# Replacements in an antibody Fv against a Streptomyces AraC family protein

The target was an AraC family ligand binding domain-containing protein from Streptomyces.

Target sequence: MEQALWTRARLGRCGPSLDLLTARFDKHVYSPHAHDEFTVGVCVGGSEVIDYRGGHIRTGPGSIVVLAPDEVHTGGPGNATDGYAYRALYADTTLLTEGTLGGLPHFREPLIDDPELAAAILSTHTELSACPDPLETESR

Starting Fv, with heavy (HC) and light (LC) chains each numbered sequentially: VH: QVQLQQPGAELVMPGASVKLSCKASGYKVTDRATHWVKQRPGEGLEWIGEIYAMLDYTNDNQKFKGKATLTVDKSSSTAYMQLSSLTSEDSAVYYCARTGYYRYGGSLMDYWGQGTSVTVSS VL: DIQMTQSPSSLSASLGGKVTITCKASQDIIDDLAWYQHKPGKGPRLLIHYASKLAPGIPSRFSGSGSGRDYSFSISNLEPVDIATYYCLQGESPPTFGAGTKLELK

Predicted starting complex, target first:
Amino acid sequence: MEQALWTRARLGRCGPSLDLLTARFDKHVYSPHAHDEFTVGVCVGGSEVIDYRGGHIRTGPGSIVVLAPDEVHTGGPGNATDGYAYRALYADTTLLTEGTLGGLPHFREPLIDDPELAAAILSTHTELSACPDPLETESR
Amino acid sequence: QVQLQQPGAELVMPGASVKLSCKASGYKVTDRATHWVKQRPGEGLEWIGEIYAMLDYTNDNQKFKGKATLTVDKSSSTAYMQLSSLTSEDSAVYYCARTGYYRYGGSLMDYWGQGTSVTVSS
Amino acid sequence: DIQMTQSPSSLSASLGGKVTITCKASQDIIDDLAWYQHKPGKGPRLLIHYASKLAPGIPSRFSGSGSGRDYSFSISNLEPVDIATYYCLQGESPPTFGAGTKLELK
Repeated sequence: MEQALWTRARLGRCGPSLDLLTARFDKHVYSPHAHDEFTVGVCVGGSEVIDYRGGHIRTGPGSIVVLAPDEVHTGGPGNATDGYAYRALYADTTLLTEGTLGGLPHFREPLIDDPELAAAILSTHTELSACPDPLETESR
Repeated sequence: QVQLQQPGAELVMPGASVKLSCKASGYKVTDRATHWVKQRPGEGLEWIGEIYAMLDYTNDNQKFKGKATLTVDKSSSTAYMQLSSLTSEDSAVYYCARTGYYRYGGSLMDYWGQGTSVTVSS
Repeated sequence: DIQMTQSPSSLSASLGGKVTITCKASQDIIDDLAWYQHKPGKGPRLLIHYASKLAPGIPSRFSGSGSGRDYSFSISNLEPVDIATYYCLQGESPPTFGAGTKLELK
């Protein structure tokens, strides 16, 4: 029952790309890793424990998580959870620096409690996943 | 002001069903999971399950599978729990509660209703 | 299911004093623990979340600590309004409560 469905979407004709993930895991544990995109995820079921910045982040349905580029993190179920499901956006740093003068944004709190924002992220994720860049579709 | 409103009492017959209501105000019922918790007289608290309408998500305690069914009516901002095939073991106070997402984790119940006392008459 | 062993089951203490309540989980719950106050005729009230973090509006005389399987909750400078039953809750699946601690003032 575990799934990882990747889609790539382009924002505008000459704009940057977003990688989109829809995931459902029963027992999968991510080893420590980092990547060069911002990760914005919304938990849609279950609970995930993420080791990040020397601490633990615990998600639940509706939680928003932001992980900064090049920072080591993990992911996996809690000790007694029934797995976890989430939708994630992986944003290239150029996407977030367009229209700003100060470089990359810094998020002090990786866990965000904002149901209206969570719903907007999920709606956008669904729309972009349904209309991916016709020239680029890949599996990760 | 976040509030969860529950009726104070329900008297029901053995073998029947009852549908308990939990009306949310001060927030949209679809924006948070709603939990249900049972407390028999003189006993502790027992988690029944949760429902989060925006995510089409439910998580039910296996102990209550087939006993409790959770639903949400978005238009009335009300969560419901239906208890079926009632016995004296189901006589209890039933609470609803909202999920809170506080820093560093977890889906924890932050605001609670006052509880509905269900009495199953013999 | 994770078992939560809460101690003691009851306490008597004096105004202005301090009490400590413990909960031990049957396995590591990774700080996913909350403390609740429950008064008759009312819904439980969240006091502490994530083992040690005060809920909004809760006085600093309430505190929580611990990690792994072993967690503690304390009330200092006891007031008459603190007469209640106190529960721990672990938030793994399924969430489970401790059996409760009934606090009385002398």

All structures were computed, and whether a replacement strengthened, weakened or preserved binding was likewise predicted rather than measured.

## Mutant 1: HC Asp31→Asn, Tyr52→Leu, Gly100→Ala; LC Ile30→Asp

In predicted binding, this mutant improved on the starting Fv. HC Asp31 had sat near the like-charged target Glu116, whereas Asn hydrogen-bonded to it. LC Ile30 had rested against target His56 and Asn79; Asp hydrogen-bonded to His56 and formed a salt bridge with target Arg58. HC Leu52 kept the tyrosine's contact with target Pro61 but not Gly62, and HC Ala100 just reached target Asp113.

HC Lys28 also gained a salt bridge to target Glu116. Better charge matching probably helped, though no replacement was isolated. This mutant became the working design.

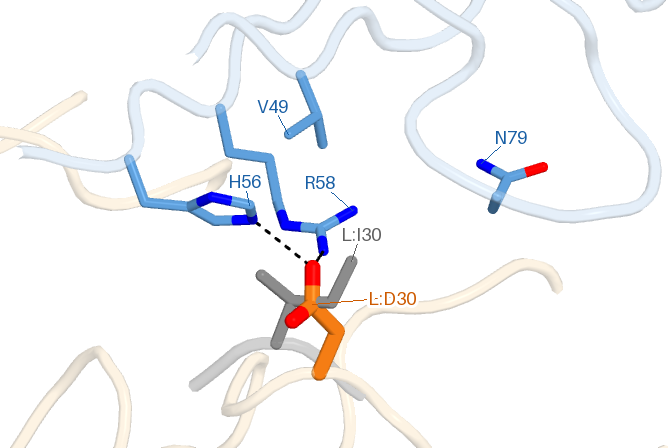
LC Ile30→Asp, with the old side chain gray, the new one orange, and target Val49, His56, Arg58 and Asn79 blue. Here and below, any dashes link polar atoms that lie close in one sampled model; the discussion ignores those that don't recur across predictions.

## Mutant 2: HC Arg32→Glu, Ala100→Leu

Computationally, the binder carrying HC Arg32→Glu and Ala100→Leu bound far less favorably than the working design. No reliable pose emerged. HC Arg32 had formed a salt bridge with target Asp113 and lain against Pro115, so Glu would presumably set one acid against another. Leu might also have crowded Asp113, which HC Ala100 had only grazed. Neither replacement was kept.

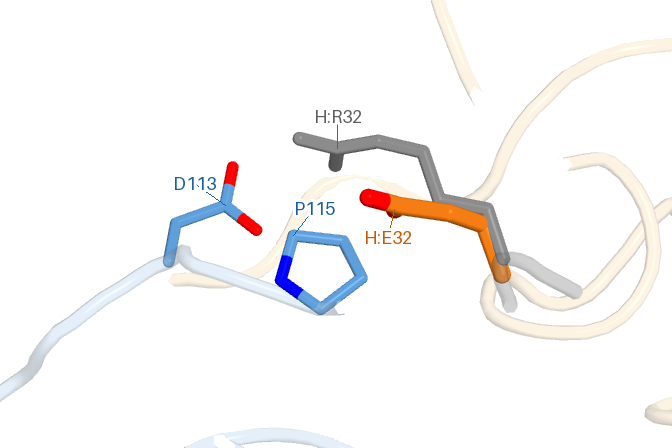
HC Arg32→Glu, laid onto the earlier design's pose, beside target Asp113 and Pro115.

## Mutant 3: HC Tyr102→Ile; LC Asp30→Ile

With HC Tyr102→Ile and LC Asp30→Ile, predicted affinity was flagged as sharply down. The Fv could not be placed with confidence. HC Tyr102 had only brushed target Leu111, while LC Asp30 had made polar bonds to target His56 and Arg58 that an Ile side chain cannot supply. That loss was a plausible cause, and the pair was dropped.

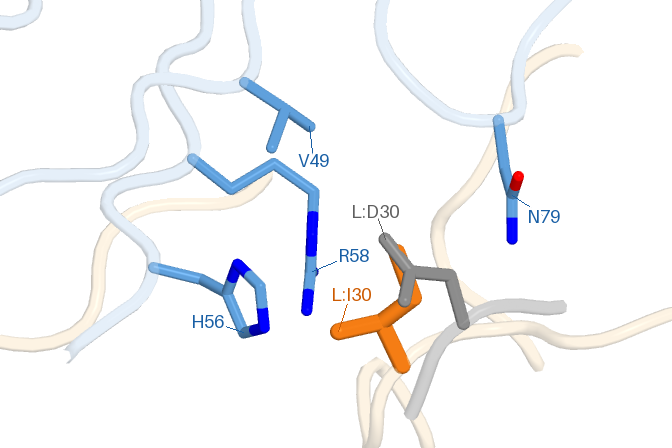
LC Asp30→Ile with target Val49, His56, Arg58 and Asn79.

## Mutant 4: HC Leu52→Tyr, Leu55→Met; LC Tyr50→Val

Following these three replacements, the modelled complex was far less stable. Its geometry was too uncertain to read. Both HC leucines had lain against target Pro61, with Leu55 also meeting target Val44, and LC Tyr50 had skimmed target His56. Longer side chains may have fitted the nonpolar Val44 and Pro61 patch poorly. The working design stood.

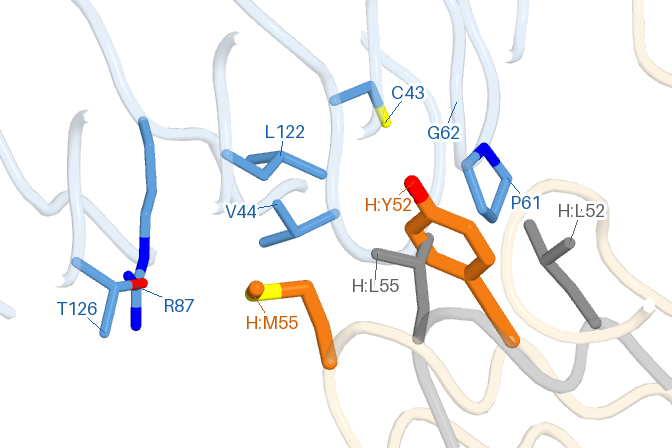
HC Leu55→Met and Leu52→Tyr near target Val44, Pro61, Gly62 and Leu122.

## Mutant 5: HC Arg32→Lys, Tyr104→His

Predicted affinity for HC Arg32→Lys with Tyr104→His was severely compromised. There was no dependable pose to inspect. Lys retained the charge that had paired with target Asp113, but lacked arginine's broad hydrogen-bonding group. HC Tyr104 had bonded backbone to backbone with target Arg58, which His could in principle also do. The old contacts did not settle the cause, and both replacements were discarded.

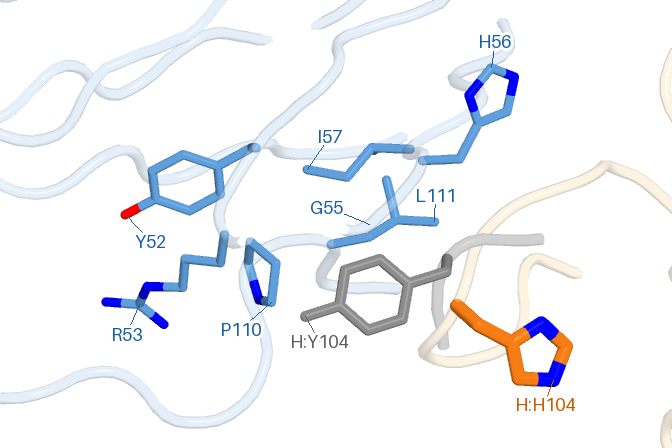
HC Tyr104→His among target Gly55, His56, Ile57, Pro110 and Leu111.

## Mutant 6: HC Tyr104→Asp, Gly106→Ser

Assessed with HC Tyr104→Asp and Gly106→Ser, the binder was predicted to fall far short of the working design. Its placement was unresolved. Both positions had adjoined target Arg58, HC Tyr104 through its backbone bond and HC Gly106 only marginally. Losing a ring and a flexible glycine may have reshaped CDR-H3. Neither was carried forward.

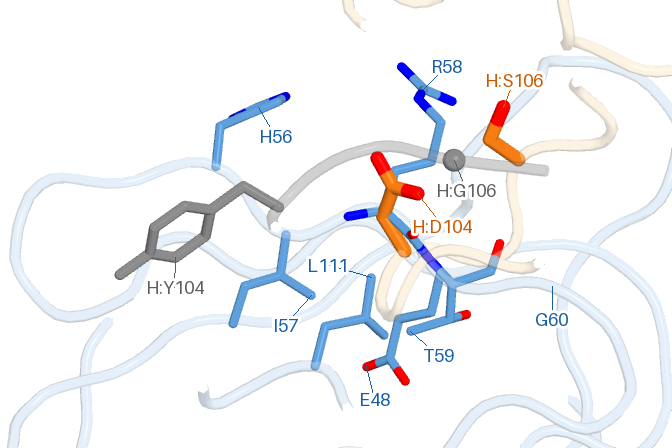
HC Tyr104→Asp and Gly106→Ser, laid onto the earlier design's pose, near target His56, Ile57, Arg58 and Thr59.

## Mutant 7: HC Arg103→His; LC Asp32→Asn

Binding-wise, the mutant with HC Arg103→His and LC Asp32→Asn was predicted to be improved. At HC 103, a salt bridge to target Glu109 became a hydrogen bond. LC Asn32 still leaned on target Arg58 but lost the aspartate's charge pairing. The contacts did not explain why giving up these salt bridges accompanied a gain. Both replacements entered the working design.

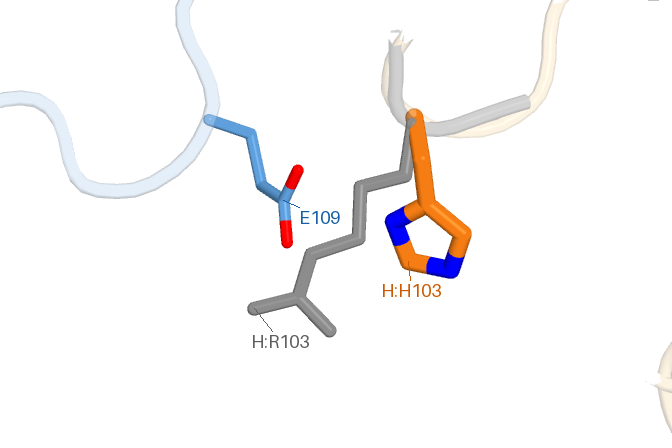
HC Arg103→His beside target Glu109.

## Mutant 8: HC His103→Arg, Gly105→Asp; LC Asp30→Ile

Computationally, the binder carrying these three replacements compared very unfavorably with the working design. HC Arg103 regained its salt bridge to target Glu109. HC Asp105 grazed target Leu111, as Gly had, and also Arg58. LC Ile30 still touched target His56 but lost the hydrogen bond to it and the salt bridge to Arg58, which looked the likeliest cost. The mutant was set aside.

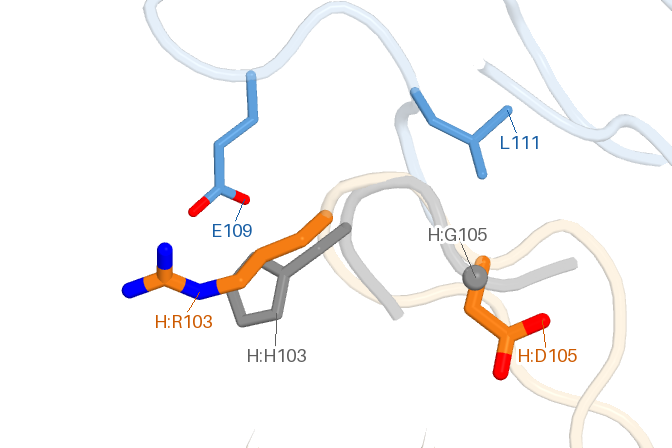
HC His103→Arg and Gly105→Asp with target Glu109 and Leu111.

## Mutant 9: HC Asn31→Asp, Tyr57→Phe, Ala100→Gly, Tyr104→Glu

For these four replacements, computed affinity was steeply down. No trustworthy complex was obtained. HC Asn31 had hydrogen-bonded to target Glu116, and Asp risked renewed repulsion. HC Tyr104 had covered target His56, Ile57 and Pro110, a largely nonpolar surface probably ill suited to Glu. HC Tyr57 had met target Gly45 and Pro61, and HC Ala100 had brushed Asp113. The effects could not be separated, and none of the four was kept.

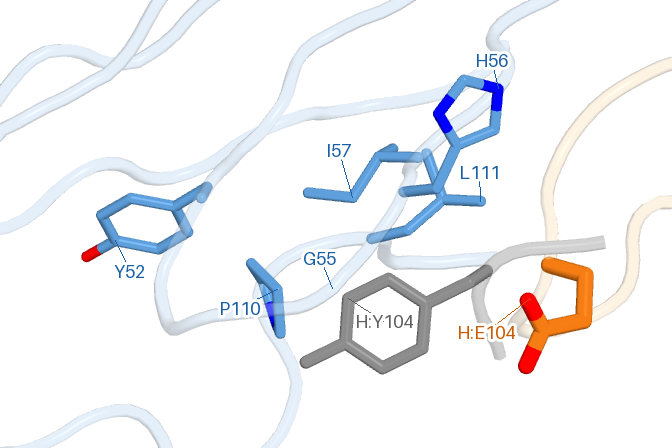
HC Tyr104→Glu near target His56, Ile57, Pro110 and Leu111.

## Mutant 10: HC Leu52→Phe, Tyr57→Arg, Tyr102→Arg

Following these replacements, the complex was predicted to be much less stable. The new contacts could not be assigned reliably. HC Leu52 and Tyr57 had both rested on target Pro61, where extra bulk or charge may have been unwelcome. HC Tyr102 had made no consistent contact. The working design was unchanged.

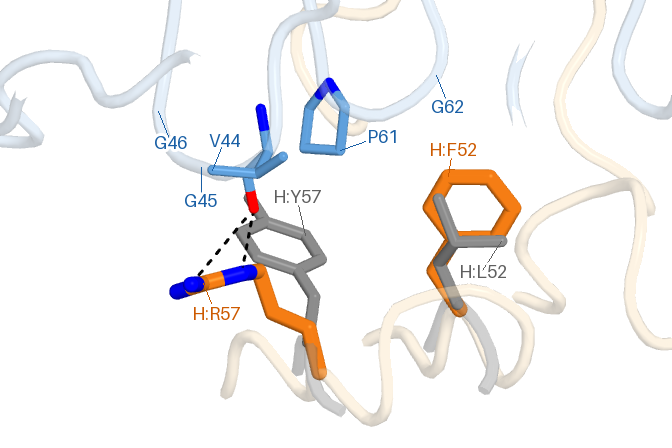
HC Tyr57→Arg and Leu52→Phe with target Val44, Gly45, Pro61 and Gly62.

## Mutant 11: HC Lys28→Arg, Leu55→Tyr, Tyr104→Phe; LC Ser93→Ala

Expected affinity for this combination was heavily compromised. HC Arg28 preserved the salt bridge to target Glu116. HC Tyr55 kept target Pro61 but left Val44 for Gly62 and Leu122. HC Phe104 covered the same surface as Tyr, yet the backbone bond to target Arg58 disappeared. LC Ala93, lacking a hydroxyl, lost the hydrogen bond to target Asp82. These losses may have added up, and the mutant was dropped.

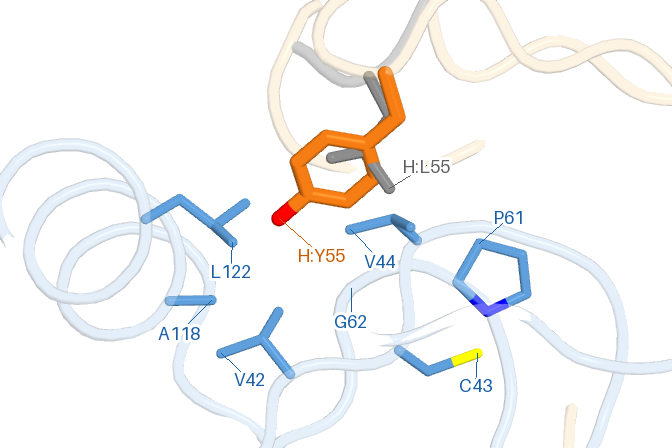
HC Leu55→Tyr among target Val44, Pro61, Gly62 and Leu122.

## Mutant 12: HC His103→Asp, Ser107→Gly; LC Asp30→Ile

On assessment, this mutant greatly underperformed the working design in predicted binding. HC Asp103 lost the histidine's hydrogen bond to target Glu109, plausibly through charge repulsion, and only skimmed Leu111. HC 107 made no lasting contact either way. LC Ile30 again forfeited the polar bonds to target His56 and Arg58, and a new backbone bond from LC Ile29 to Arg58 apparently did not compensate. Nothing was retained.

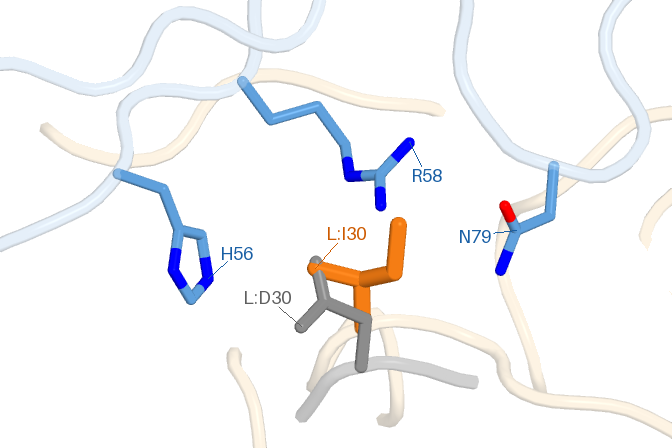
LC Asp30→Ile with target His56, Arg58 and Asn79.

## Mutant 13: HC His103→Arg, Gly105→Asp; LC Gly91→Asn

In modelled binding, the mutant with these three replacements was improved. Where His had bonded to target Glu109, HC Arg103 now hydrogen-bonded to the backbone of target Tyr52 and His56, lay along Ile57 and Pro110, and paired backbone to backbone with Arg58. HC Tyr104 left target Ile57 and made backbone hydrogen bonds to His56 and Arg58, while HC Lys28 lost its salt bridge. HC 105 shifted its faint contact from target Leu111 to Arg58, and LC 91 still had no steady partner.

Mutant 8 had shared both HC replacements, so the difference lay in keeping LC Asp30, adding LC Asn91, or both. This mutant became the working design.

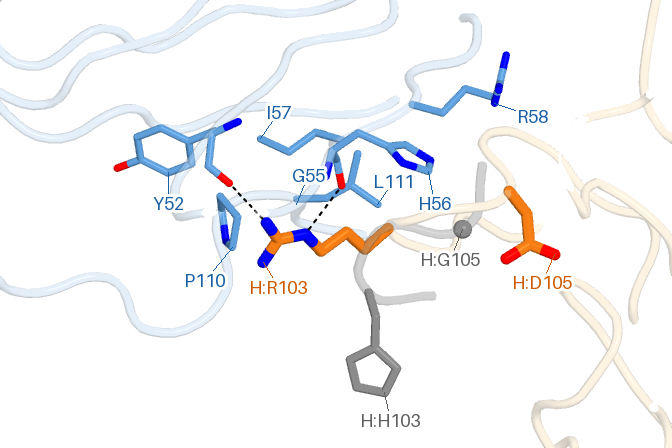
HC His103→Arg and Gly105→Asp with target Tyr52, His56, Ile57, Arg58 and Pro110.

## Mutant 14: HC Asn31→Arg, Leu52→Tyr, Gly106→Leu; LC Tyr50→Ile

Computationally, the binder carrying these four replacements bound far less well than the working design. HC Arg31 turned a hydrogen bond with target Glu116 into a salt bridge, and HC Tyr52 added contact with target Gly62. However, LC Ile50 lost the tyrosine's contact with target His56, and HC Leu106 stayed marginal at target Arg58. HC Arg103 returned to target Glu109, giving up its bonds to the backbone of target Tyr52 and His56. That shift may have outweighed the local gains. The mutant was discarded.

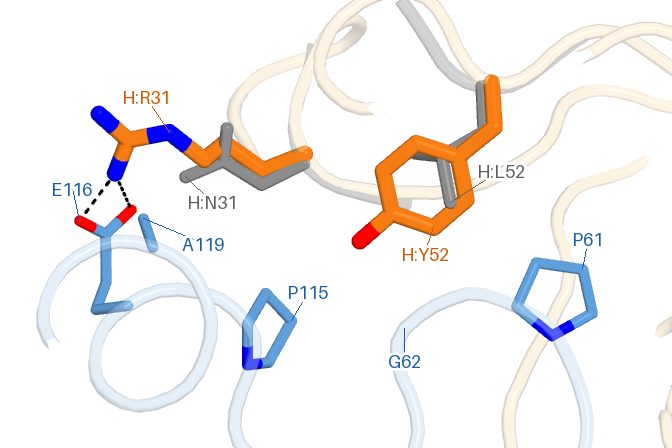
HC Asn31→Arg and Leu52→Tyr with target Pro61, Gly62, Pro115, Glu116 and Ala119.

## Mutant 15: HC Asn31→Tyr, Leu52→His, Arg103→Glu; LC Asn32→Asp

With these four replacements, predicted affinity was flagged as down. HC Glu103 lost the arginine's network and sat near the like-charged target Glu109, a likely penalty. HC Tyr31 spread over target Pro115, Glu116 and Ala119 without the former hydrogen bond, and HC His52 stayed on target Pro61. LC Asp32 turned a faint contact with target Arg58 into a salt bridge, perhaps softening the loss. The working design stood.

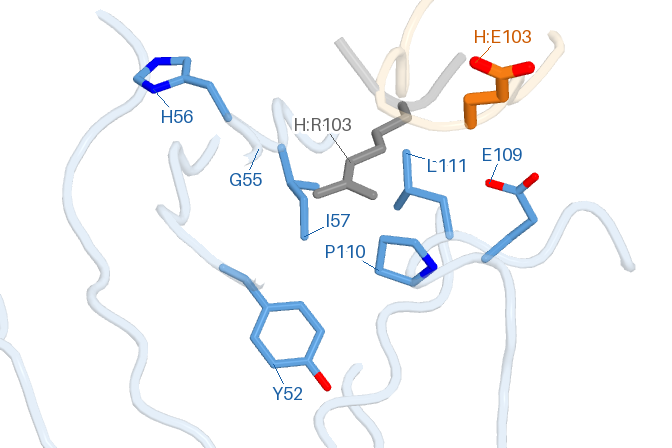
HC Arg103→Glu near target Tyr52, His56, Ile57, Glu109 and Pro110.

## Mutant 16: HC Tyr101→Ala, Arg103→Ser; LC Asp30→Pro, Ser93→Arg

Following these replacements, the computed complex was far less stable. HC Tyr101 had spanned target Gly60 to Ser63 and hydrogen-bonded with Pro61 and Asp113; Ala scarcely reached Asp113. HC Ser103 only brushed target Arg58 and Leu111, LC Pro30 lost the salt bridge to Arg58, and LC Arg93 touched target Asp82 without serine's hydrogen bond. Several anchors seemed to have gone at once, and the mutant was not kept.

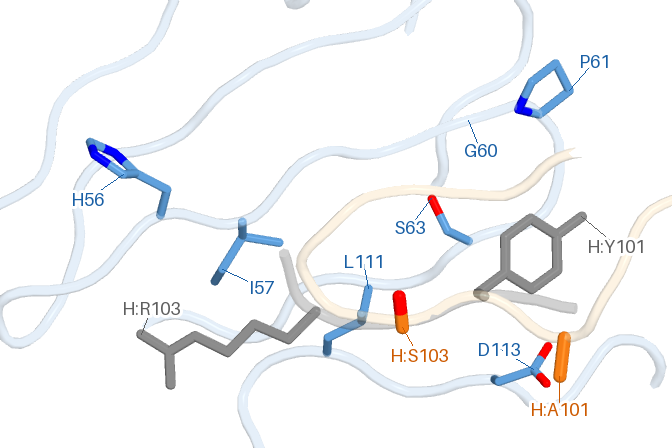
HC Arg103→Ser and Tyr101→Ala with target His56, Ile57, Pro61, Ser63 and Asp113.

## Mutant 17: HC Leu55→Tyr, Gly106→Leu

Predicted affinity for HC Leu55→Tyr with Gly106→Leu was severely compromised. No convincing pose was found. Tyr may have been too large for the leucine's place on target Val44 and Pro61, and Leu may have constrained the loop where Gly had skirted target Arg58 and Thr59. Neither was adopted.

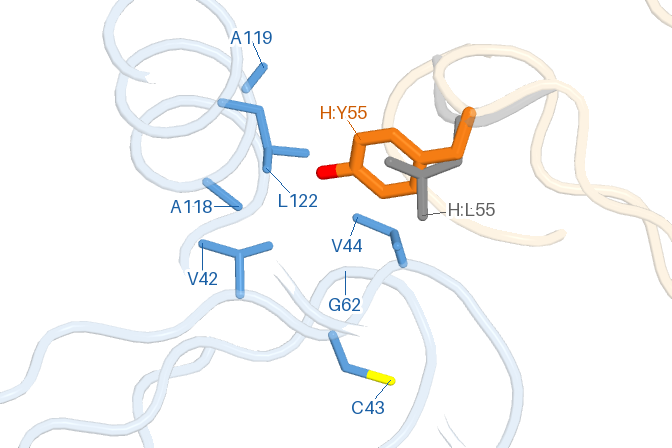
HC Leu55→Tyr near target Val44, Gly62, Ala118, Ala119 and Leu122.

## The final design and what the target favored

The best design was mutant 13, predicted to bind far better than the start. It carried HC Asp31→Asn, Tyr52→Leu, Gly100→Ala and Gly105→Asp, with LC Ile30→Asp, Asp32→Asn and Gly91→Asn. HC 103 had returned to its original Arg.

Final sequence: VH: QVQLQQPGAELVMPGASVKLSCKASGYKVTNRATHWVKQRPGEGLEWIGEILAMLDYTNDNQKFKGKATLTVDKSSSTAYMQLSSLTSEDSAVYYCARTAYYRYDGSLMDYWGQGTSVTVSS VL: DIQMTQSPSSLSASLGGKVTITCKASQDIDDNLAWYQHKPGKGPRLLIHYASKLAPGIPSRFSGSGSGRDYSFSISNLEPVDIATYYCLQNESPPTFGAGTKLELK

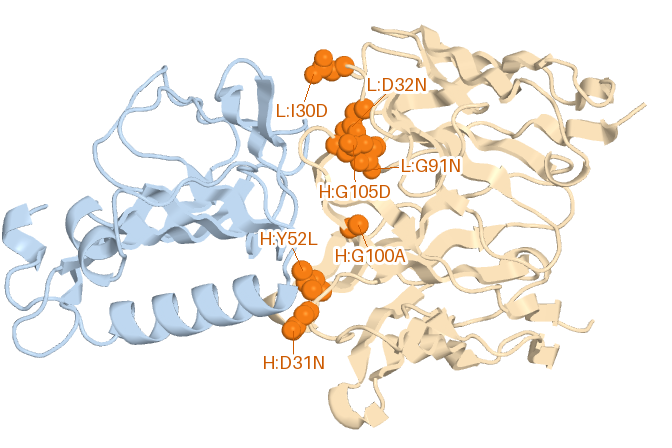
The whole final complex, with the target pale blue, the binder pale orange, and side chains that differ from the start as orange spheres.

Because replacements always came in groups, preferences at single positions remained inferences. At the center of the interface, the predictions favored large CDR-H3 residues that both packed and hydrogen-bonded: HC Tyr101 across target Gly60 to Ser63 and Asp113, and HC Arg103 and Tyr104 along the target strand from His56 to Arg58. Beside them, they favored nonpolar packing, with HC Leu52, Leu55 and Tyr57 around target Pro61 and the unvaried HC Met54 on target Ala119.

Around this core, the predictions favored matched polar groups: HC Arg32 opposite target Asp113, neutral HC Asn31 at target Glu116, LC Asp30 opposite target Arg58, and the LC Ser93 hydroxyl at target Asp82. LC Tyr50 supplied a ring against target His56.

They disfavored mutants with a nonpolar residue at LC 30, an acid at HC 32 or 103, more bulk at HC 52, 55 or 106, or the loss of HC Tyr101 or Tyr104. An added salt bridge was no guarantee of better predicted binding, particularly when hydrogen bonds to the target's His56 to Arg58 strand were lost alongside it.